The starting design is an antibody Fv that sits across helices and neighbouring loops of its target, the enterocin A immunity protein.

Target: MKAAETDPRKQAQQLIHDLYNRLIKRENPPETVTDITDVLLQVYRKLDNEKNPAALVNRLVNYIYRVGFDNKVHFDKAEEQLIIDLGTISNRAGFNGVYRSDAGNKAQFYSVFDR

Starting design: VH: EVQLVESGGGLVQPGGSLRLSCAASGFTFSSFSMNWVRQAPGKGLEWVGEIGSKANGGTTHYAESVKGRFTISRDDSKNSLYLQMNSLKTEDTAVYYCARLVFNFNNLYHPQLGLDPWGQGTTVTVSS VL: DIVMTQTPLSLSVTPGQPASISCKSSQSLRFMSGINVLNWVLQKPGQSPQRLIYEASNRSSGVPDRFSGSGSGTDFTLKISRVEAEDVGVYYCMQLSLPKTFGQGTKLEIK

A model of the two together, with the target as the first chain:
Amino acid sequence: MKAAETDPRKQAQQLIHDLYNRLIKRENPPETVTDITDVLLQVYRKLDNEKNPAALVNRLVNYIYRVGFDNKVHFDKAEEQLIIDLGTISNRAGFNGVYRSDAGNKAQFYSVFDR
Amino acid sequence: EVQLVESGGGLVQPGGSLRLSCAASGFTFSSFSMNWVRQAPGKGLEWVGEIGSKANGGTTHYAESVKGRFTISRDDSKNSLYLQMNSLKTEDTAVYYCARLVFNFNNLYHPQLGLDPWGQGTTVTVSS
Amino acid sequence: DIVMTQTPLSLSVTPGQPASISCKSSQSLRFMSGINVLNWVLQKPGQSPQRLIYEASNRSSGVPDRFSGSGSGTDFTLKISRVEAEDVGVYYCMQLSLPKTFGQGTKLEIK
């Protein structure tokens, strides 16, 4: 019954859940923060059946960094630590960041096969 | 080999218009944000603007000195970046470079962010 | 806008001697996890600019190890431990948040 606690997929889902809950509490958030919470929700749902969860988490982290940097979003220490921990999960699973492209593409997290 | 080649420079009168092109090859152009940077004769580098990938909404950003006069666009089917320059002024005289934005913060040991590569430049002269 | 200030604007160095270029930003360039988003760019005579250093201290591919970057926050330094003739050109620091801005440039010449 302890396998779920060491599962990188479930660890990532817990971190996403915690980050989402912190960000959704923001009063009058800018559109960028709303976009981040939408993406967090999409990634959370997709991780259950994701063939390569480390790659999906890596794309999520790069998205957050890119849009956060571009739009000067301020993250507090707890939020920053959650984002760092997500990145650590993807790197610990052996994923090297192969995405050198524009990481700010929100659409990458929505299924293109939902038709 | 990653390559960027600018074209379309020339002589134009103040108040005129000119369209620059940047042809890209050796990488997946549609996946990258692209930038224009200029250099006036004998002067330093000045960022002109940026356009995001089409999938990222093609969001544009401009330096204040060109806002409202210059428009950046891209055509991913032709691997091409464009700069439409309207209401040109003598201070717009410069070599114009296109440059690719590299962005990867998930490299815990060496995050990469920067303009790489740069094209060879195309010269715009705004003169009576 | 973040103003980038380089010193000196011109530097004349005897071959084999060290060189040091300072870059100061009007606002902190630190981003999450202590990342300093500062690049150094070299424009050799007659050439287009090329990225030399990213994230304040990391050398781009093919850049000799005699080049080193350091600093954090608002104060950054590019050092060349032993200047060679091929190092001649103009060195720019740049910050990469929007709008992106460059320092004025530092012209390095051989004495």

The heavy chain reaches target Tyr65, Arg66 and the loop around Asp102, while the light chain gathers around target Phe69. All structures and binding changes here come from computation, not laboratory measurement. Numbering is sequential along each chain, and each design modifies the incumbent, the best so far.

## Design 1

Heavy-chain V102G replaces a valine grazing target Arg100, and light-chain L98M a leucine whose backbone hydrogen-bonds to target Lys72. Would dropping this pair mean missing a better binder?

Prediction: No, binding declines sharply. No reliable pose emerges, but glycine may make CDR-H3 too flexible.

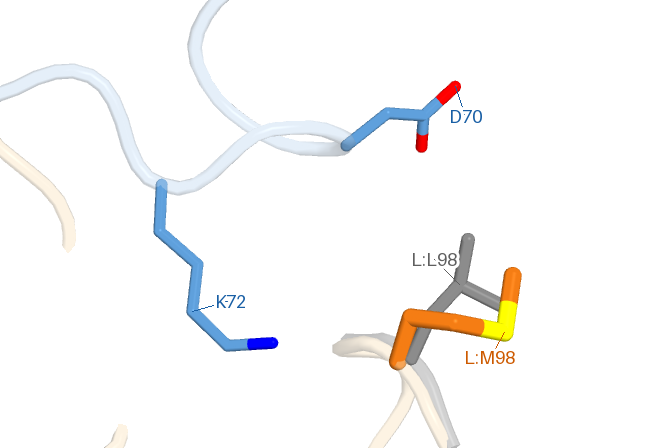
Light-chain L98M is overlaid on the earlier pose near target Asp70 and Lys72, with the old side chain gray, the new orange and the target blue. These views use one predicted model apiece and draw its polar contacts as dashes; the description keeps to bonds found in a majority of the models.

## Design 2

Heavy-chain Ser53 brushes target Asp102, and heavy-chain Asn104 hydrogen-bonds to the target Gly97 backbone. Would S53T/N104L tighten or loosen the grip?

Prediction: Loosen it. The pose is uncertain. Leucine's side chain cannot hydrogen-bond, which may contribute.

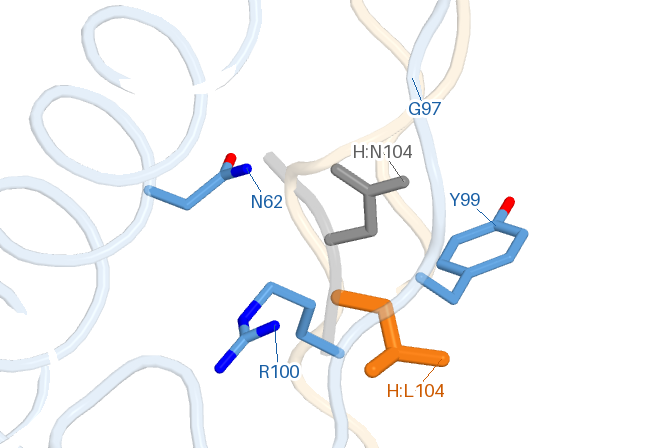
Heavy-chain N104L appears with target Asn62, Gly97, Tyr99 and Arg100.

## Design 3

Light-chain Phe31, in CDR-L1, rests against target Tyr65, Gly68 and Phe69. Does binding survive F31W intact?

Prediction: Yes, about unchanged, so the incumbent stays. Tryptophan trades target Tyr65 for Val73, apparently an even exchange.

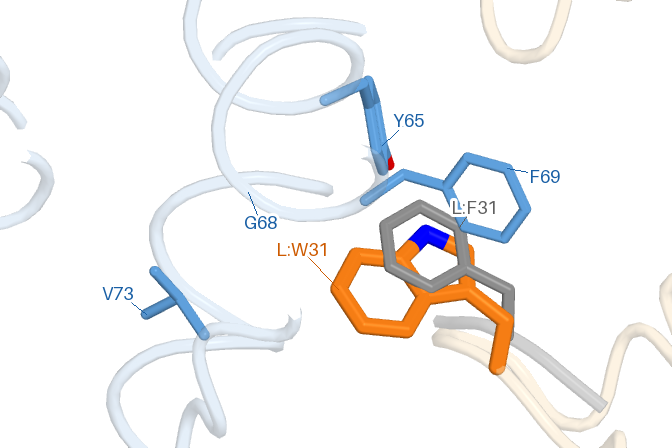
Light-chain F31W appears with target Tyr65, Gly68, Phe69 and Val73.

## Design 4

Heavy-chain N106S shortens a residue that hydrogen-bonds to target Asn58 and Ser90. Light-chain F31E replaces the ring against target Tyr65 and Phe69. Which direction does binding move?

Prediction: Steeply downward, with no dependable pose. Serine may fall short of its partners, and glutamate's charge probably suits the aromatic patch poorly.

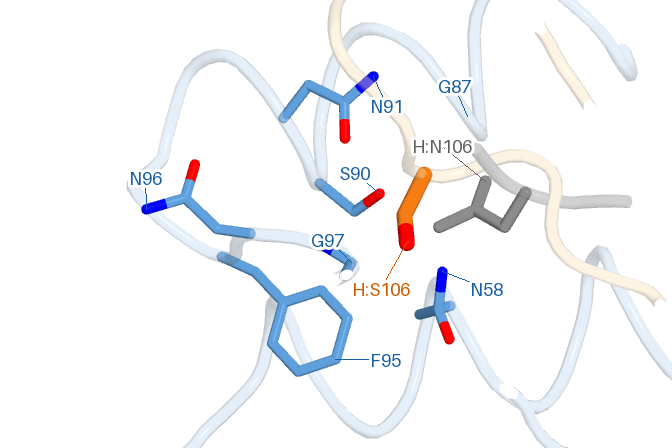
Heavy-chain N106S appears with target residues including Asn58, Ser90 and Asn91.

## Design 5

Heavy-chain N104Q lengthens the amide bonded to target Gly97, and light-chain F31I removes the ring beside target Phe69. Is it true that they would impair recognition?

Prediction: True, recognition suffers. No firm pose shows why, though altered reach or lost aromatic packing could matter.

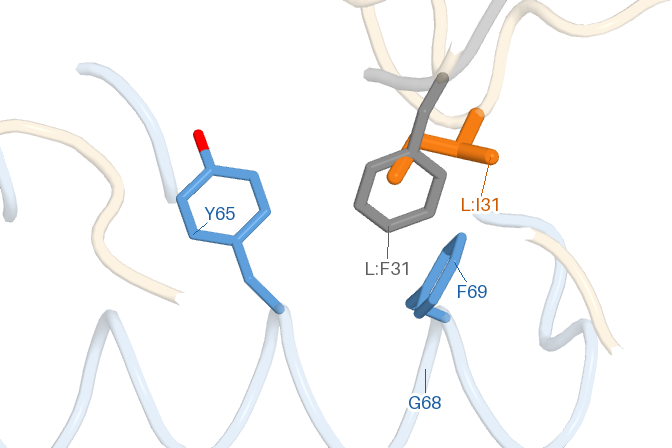
Light-chain F31I appears with target Tyr65, Gly68 and Phe69.

## Design 6

Heavy-chain S33Y replaces a CDR-H1 serine hydrogen-bonded to target Arg66 and Asp102, and light-chain S97E a CDR-L3 serine against target Phe69. Would skipping this pair mean missing a better binder?

Prediction: Yes, it binds better and becomes the incumbent. Tyrosine lies against target Arg66 and hydrogen-bonds to Asp70, while glutamate only skims target Phe69 and Lys72. CDR-H2 gains contacts with target Ser101 and Asp102. These gains seem to outweigh losing heavy-chain Glu50's salt bridge to target Arg66 and the bond to target Gly97, though neither substitution is tested alone.

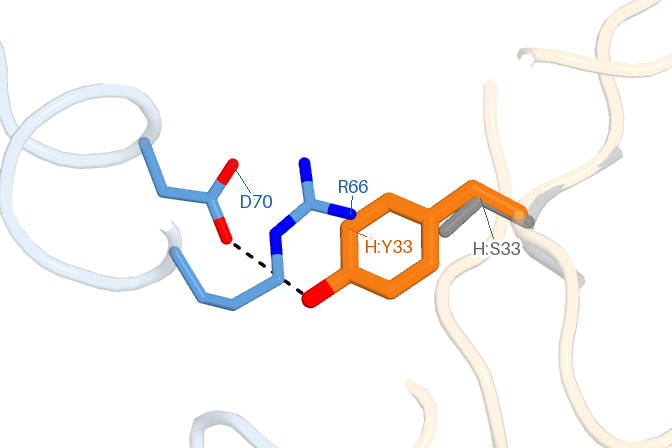
Heavy-chain S33Y appears with target Arg66 and Asp70, the old binder overlaid on the new pose.

## Design 7

Heavy-chain Leu113, in CDR-H3, leans on target Phe69. Would L113P tighten or loosen the grip?

Prediction: Loosen it greatly. The pose is unresolved, but proline probably sacrifices hydrophobic contact and may distort the loop.

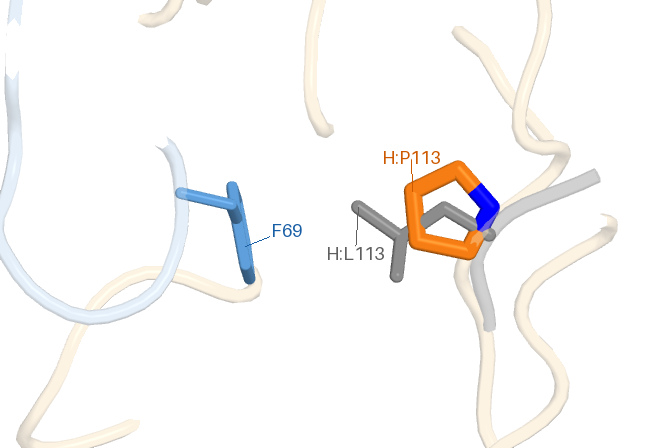
Heavy-chain L113P is overlaid on the earlier pose beside target Phe69.

## Design 8

Heavy-chain F105V shrinks a residue against target Tyr65, while light-chain F31W enlarges one against target Gly68 and Phe69. Does binding survive intact?

Prediction: No, it weakens. Both new residues touch target Tyr65, but heavy-chain Asn106 loses hydrogen bonds to target Asn58 and Asn91. Valine may brace CDR-H3 less well.

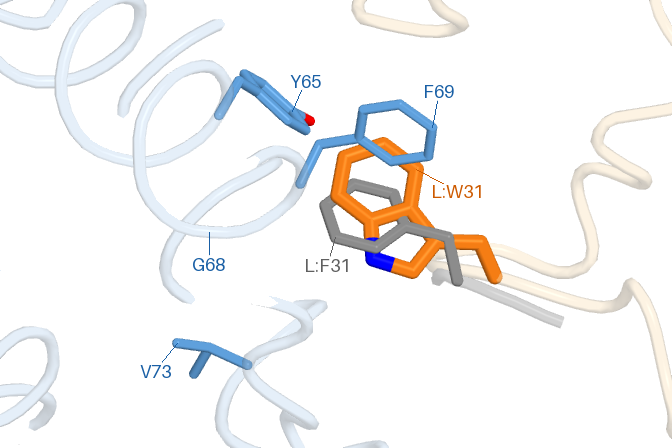
Light-chain F31W is shown beside target Tyr65, Gly68, Phe69 and Val73.

## Design 9

Heavy-chain Asn56 hydrogen-bonds to the target backbone from Ala103 to Asn105, and heavy-chain Leu113 contacts target Phe69. Which direction does binding move with N56G/L113F?

Prediction: Downward. Phenylalanine still meets target Phe69, but glycine hardly reaches the loop, and hydrogen bonds to target Asp70 and Ser101 also disappear. Losing the amide plausibly unmoors CDR-H2, although the bulkier ring may contribute.

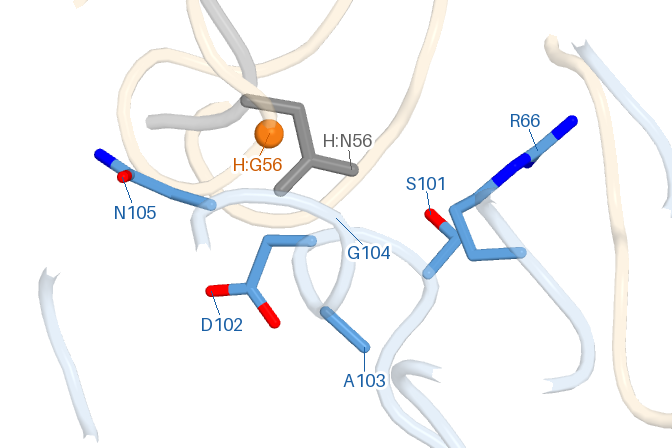
Heavy-chain N56G appears with target Arg66 and Ser101 through Asn105.

## Design 10

In the incumbent, light-chain Phe31 touches target Gly68 and Phe69. Is it true that F31W alone would impair recognition?

Prediction: Not true; recognition holds steady, and the incumbent stays. Tryptophan adds target Tyr65 while CDR-H3 sheds contacts, perhaps cancelling the gain. This points to heavy-chain F105V as the liability in design 8.

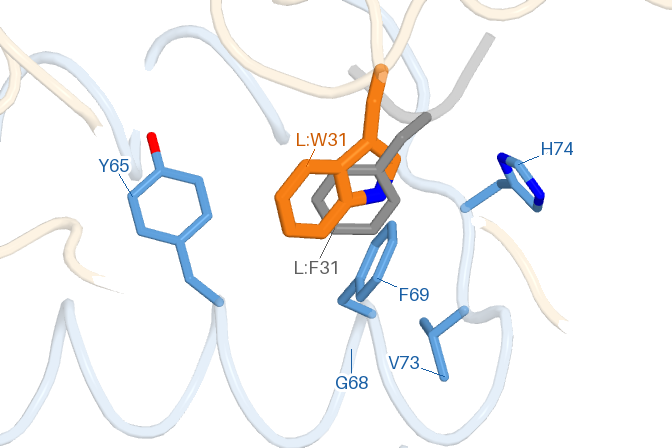
Light-chain F31W appears with target Tyr65, Gly68, Phe69, Val73 and His74.

## Design 11

Heavy-chain Y33W replaces the tyrosine engaging target Arg66 and Asp70, and light-chain V37I a valine against target Phe69. Would omitting this pair mean missing a better binder?

Prediction: No, binding falls steeply. No trustworthy pose results. Tryptophan lacks the hydroxyl suited to target Asp70, and either larger residue could crowd the interface.

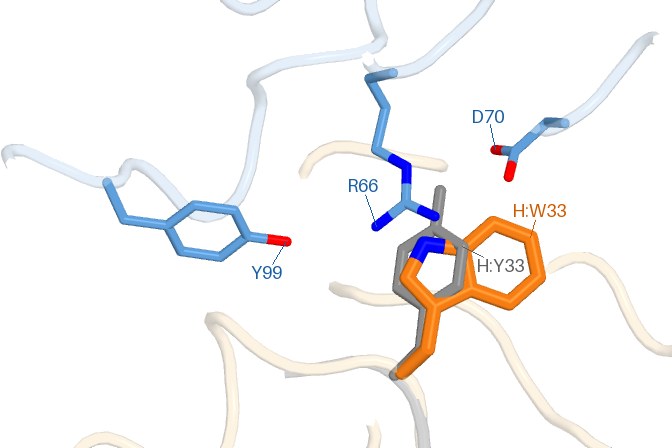
Heavy-chain Y33W is overlaid on the earlier pose near target Arg66, Asp70 and Tyr99.

## Design 12

Heavy-chain Phe105 contacts target Tyr65, while heavy-chain Asn107 hydrogen-bonds to target Asn96 and touches Gly97. Would F105Y/N107D tighten or loosen the grip?

Prediction: Loosen it greatly. Tyrosine retains the ring contact, but aspartate finds no stable partner. The new charge or hydroxyl may be costly to accommodate.

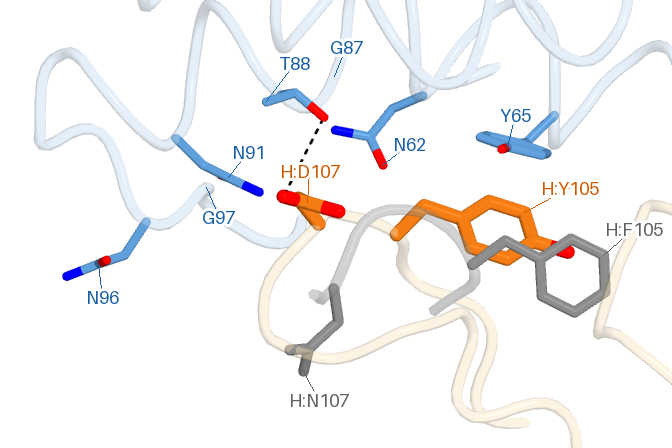
Heavy-chain F105Y/N107D appears with target residues including Tyr65, Asn96 and Gly97.

## Design 13

Heavy-chain Ser53, in CDR-H2, touches target Ser101 and hydrogen-bonds to its backbone. Does binding survive S53T intact?

Prediction: Yes, and it improves, making this the incumbent. Threonine keeps the same bond, so contacts do not explain the gain; its branching may steady the loop. Heavy-chain N104L now looks the likelier problem in design 2, although the background differs.

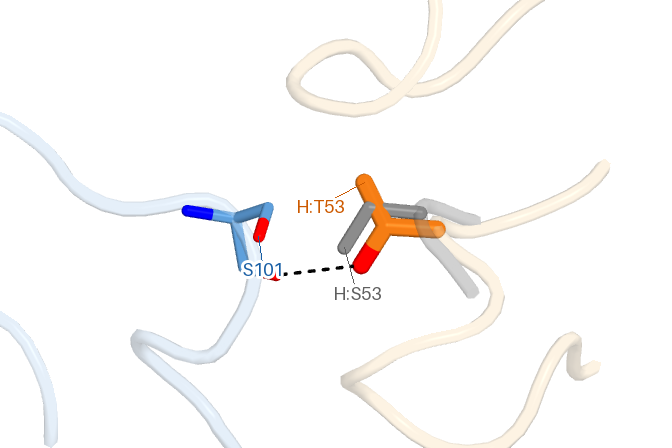
Heavy-chain S53T appears with target Ser101.

## Design 14

Heavy-chain S31T alters a serine grazing target Ser101, and light-chain F31W the ring against target Tyr65, Gly68 and Phe69. Which direction does binding move?

Prediction: Upward, and both substitutions join the incumbent. Threonine settles against target Ser101. Tryptophan keeps the ring's contacts, adds target His74 and hydrogen-bonds to the target Val73 backbone. Since F31W alone is neutral earlier, any benefit from it may depend on one or both new threonines.

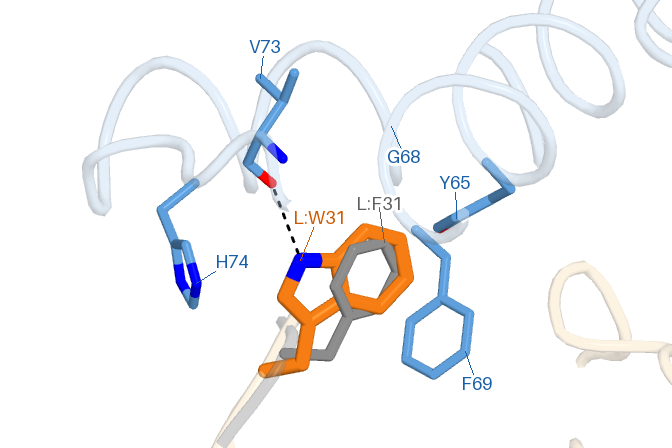
Light-chain F31W is shown among target Tyr65, Gly68, Phe69, Val73 and His74.

## Design 15

Heavy-chain L113A trims the leucine on target Phe69, and light-chain W31F replaces the indole bonded to target Val73. Is it true that they would impair recognition?

Prediction: True, severely, leaving no credible pose. Earlier incumbents tolerate this phenylalanine, so suspicion falls mainly on alanine's lost hydrophobic bulk.

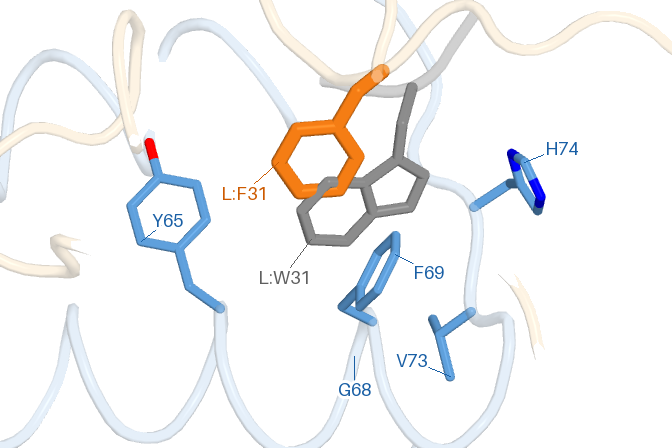
Light-chain W31F is overlaid on the earlier pose near target Tyr65, Gly68, Phe69, Val73 and His74.

## Design 16

Heavy-chain Leu108 lies against target Asn91 and Asn96, its backbone hydrogen-bonding to the latter. Would dropping L108T mean missing a better binder?

Prediction: No, binding declines. Threonine keeps only target Asn91, suggesting that leucine's reach helps hold CDR-H3 against the target loop.

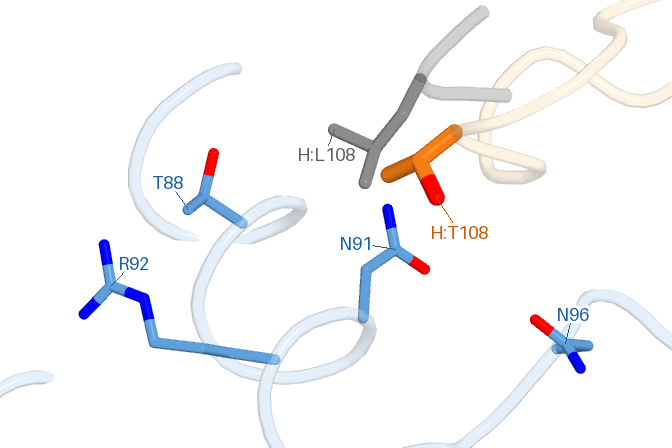
Heavy-chain L108T appears with target Thr88, Asn91, Arg92 and Asn96.

## What the predictions favor

Design 14 is best overall, with far better predicted binding than the start. It carries heavy-chain S31T/S33Y/S53T and light-chain F31W/S97E.

Final design: VH: EVQLVESGGGLVQPGGSLRLSCAASGFTFSTFYMNWVRQAPGKGLEWVGEIGTKANGGTTHYAESVKGRFTISRDDSKNSLYLQMNSLKTEDTAVYYCARLVFNFNNLYHPQLGLDPWGQGTTVTVSS VL: DIVMTQTPLSLSVTPGQPASISCKSSQSLRWMSGINVLNWVLQKPGQSPQRLIYEASNRSSGVPDRFSGSGSGTDFTLKISRVEAEDVGVYYCMQLELPKTFGQGTKLEIK

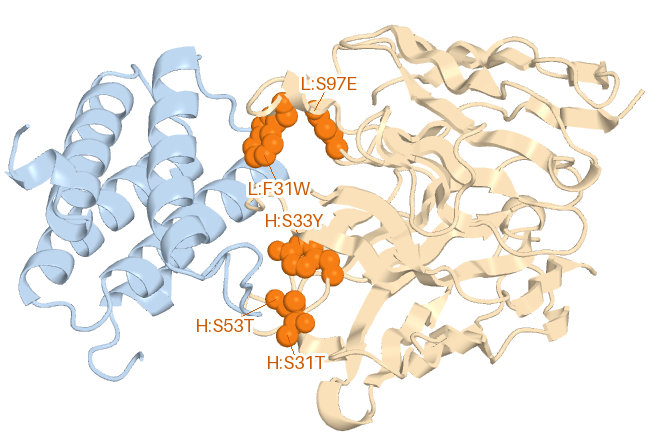
The final complex shows the target in pale blue, the binder in pale orange and side chains differing from the start as orange spheres.

The predictions favor hydrophobic cover over target Tyr65 and Phe69, supplied by heavy-chain Phe103, Phe105 and Leu113 and light-chain Trp31, Met32 and Val37. Around this patch, they favor heavy-chain Tyr33 for target Arg66 and Asp70, and compact polar side chains (heavy-chain Thr31, Thr53 and Asn56) for the target's Ser101 to Asn105 loop. Heavy-chain Asn106 offers an amide to target Asn62 and Asn91, while heavy-chain Leu108 reaches target Asn96.

They disfavor proline at heavy-chain 113 and threonine at heavy-chain 108. Less certainly, since the evidence comes from paired substitutions, they argue against nonaromatic residues at light-chain 31, glycine in the binding loops, smaller hydrophobic side chains in CDR-H3 and negative charge at heavy-chain 107.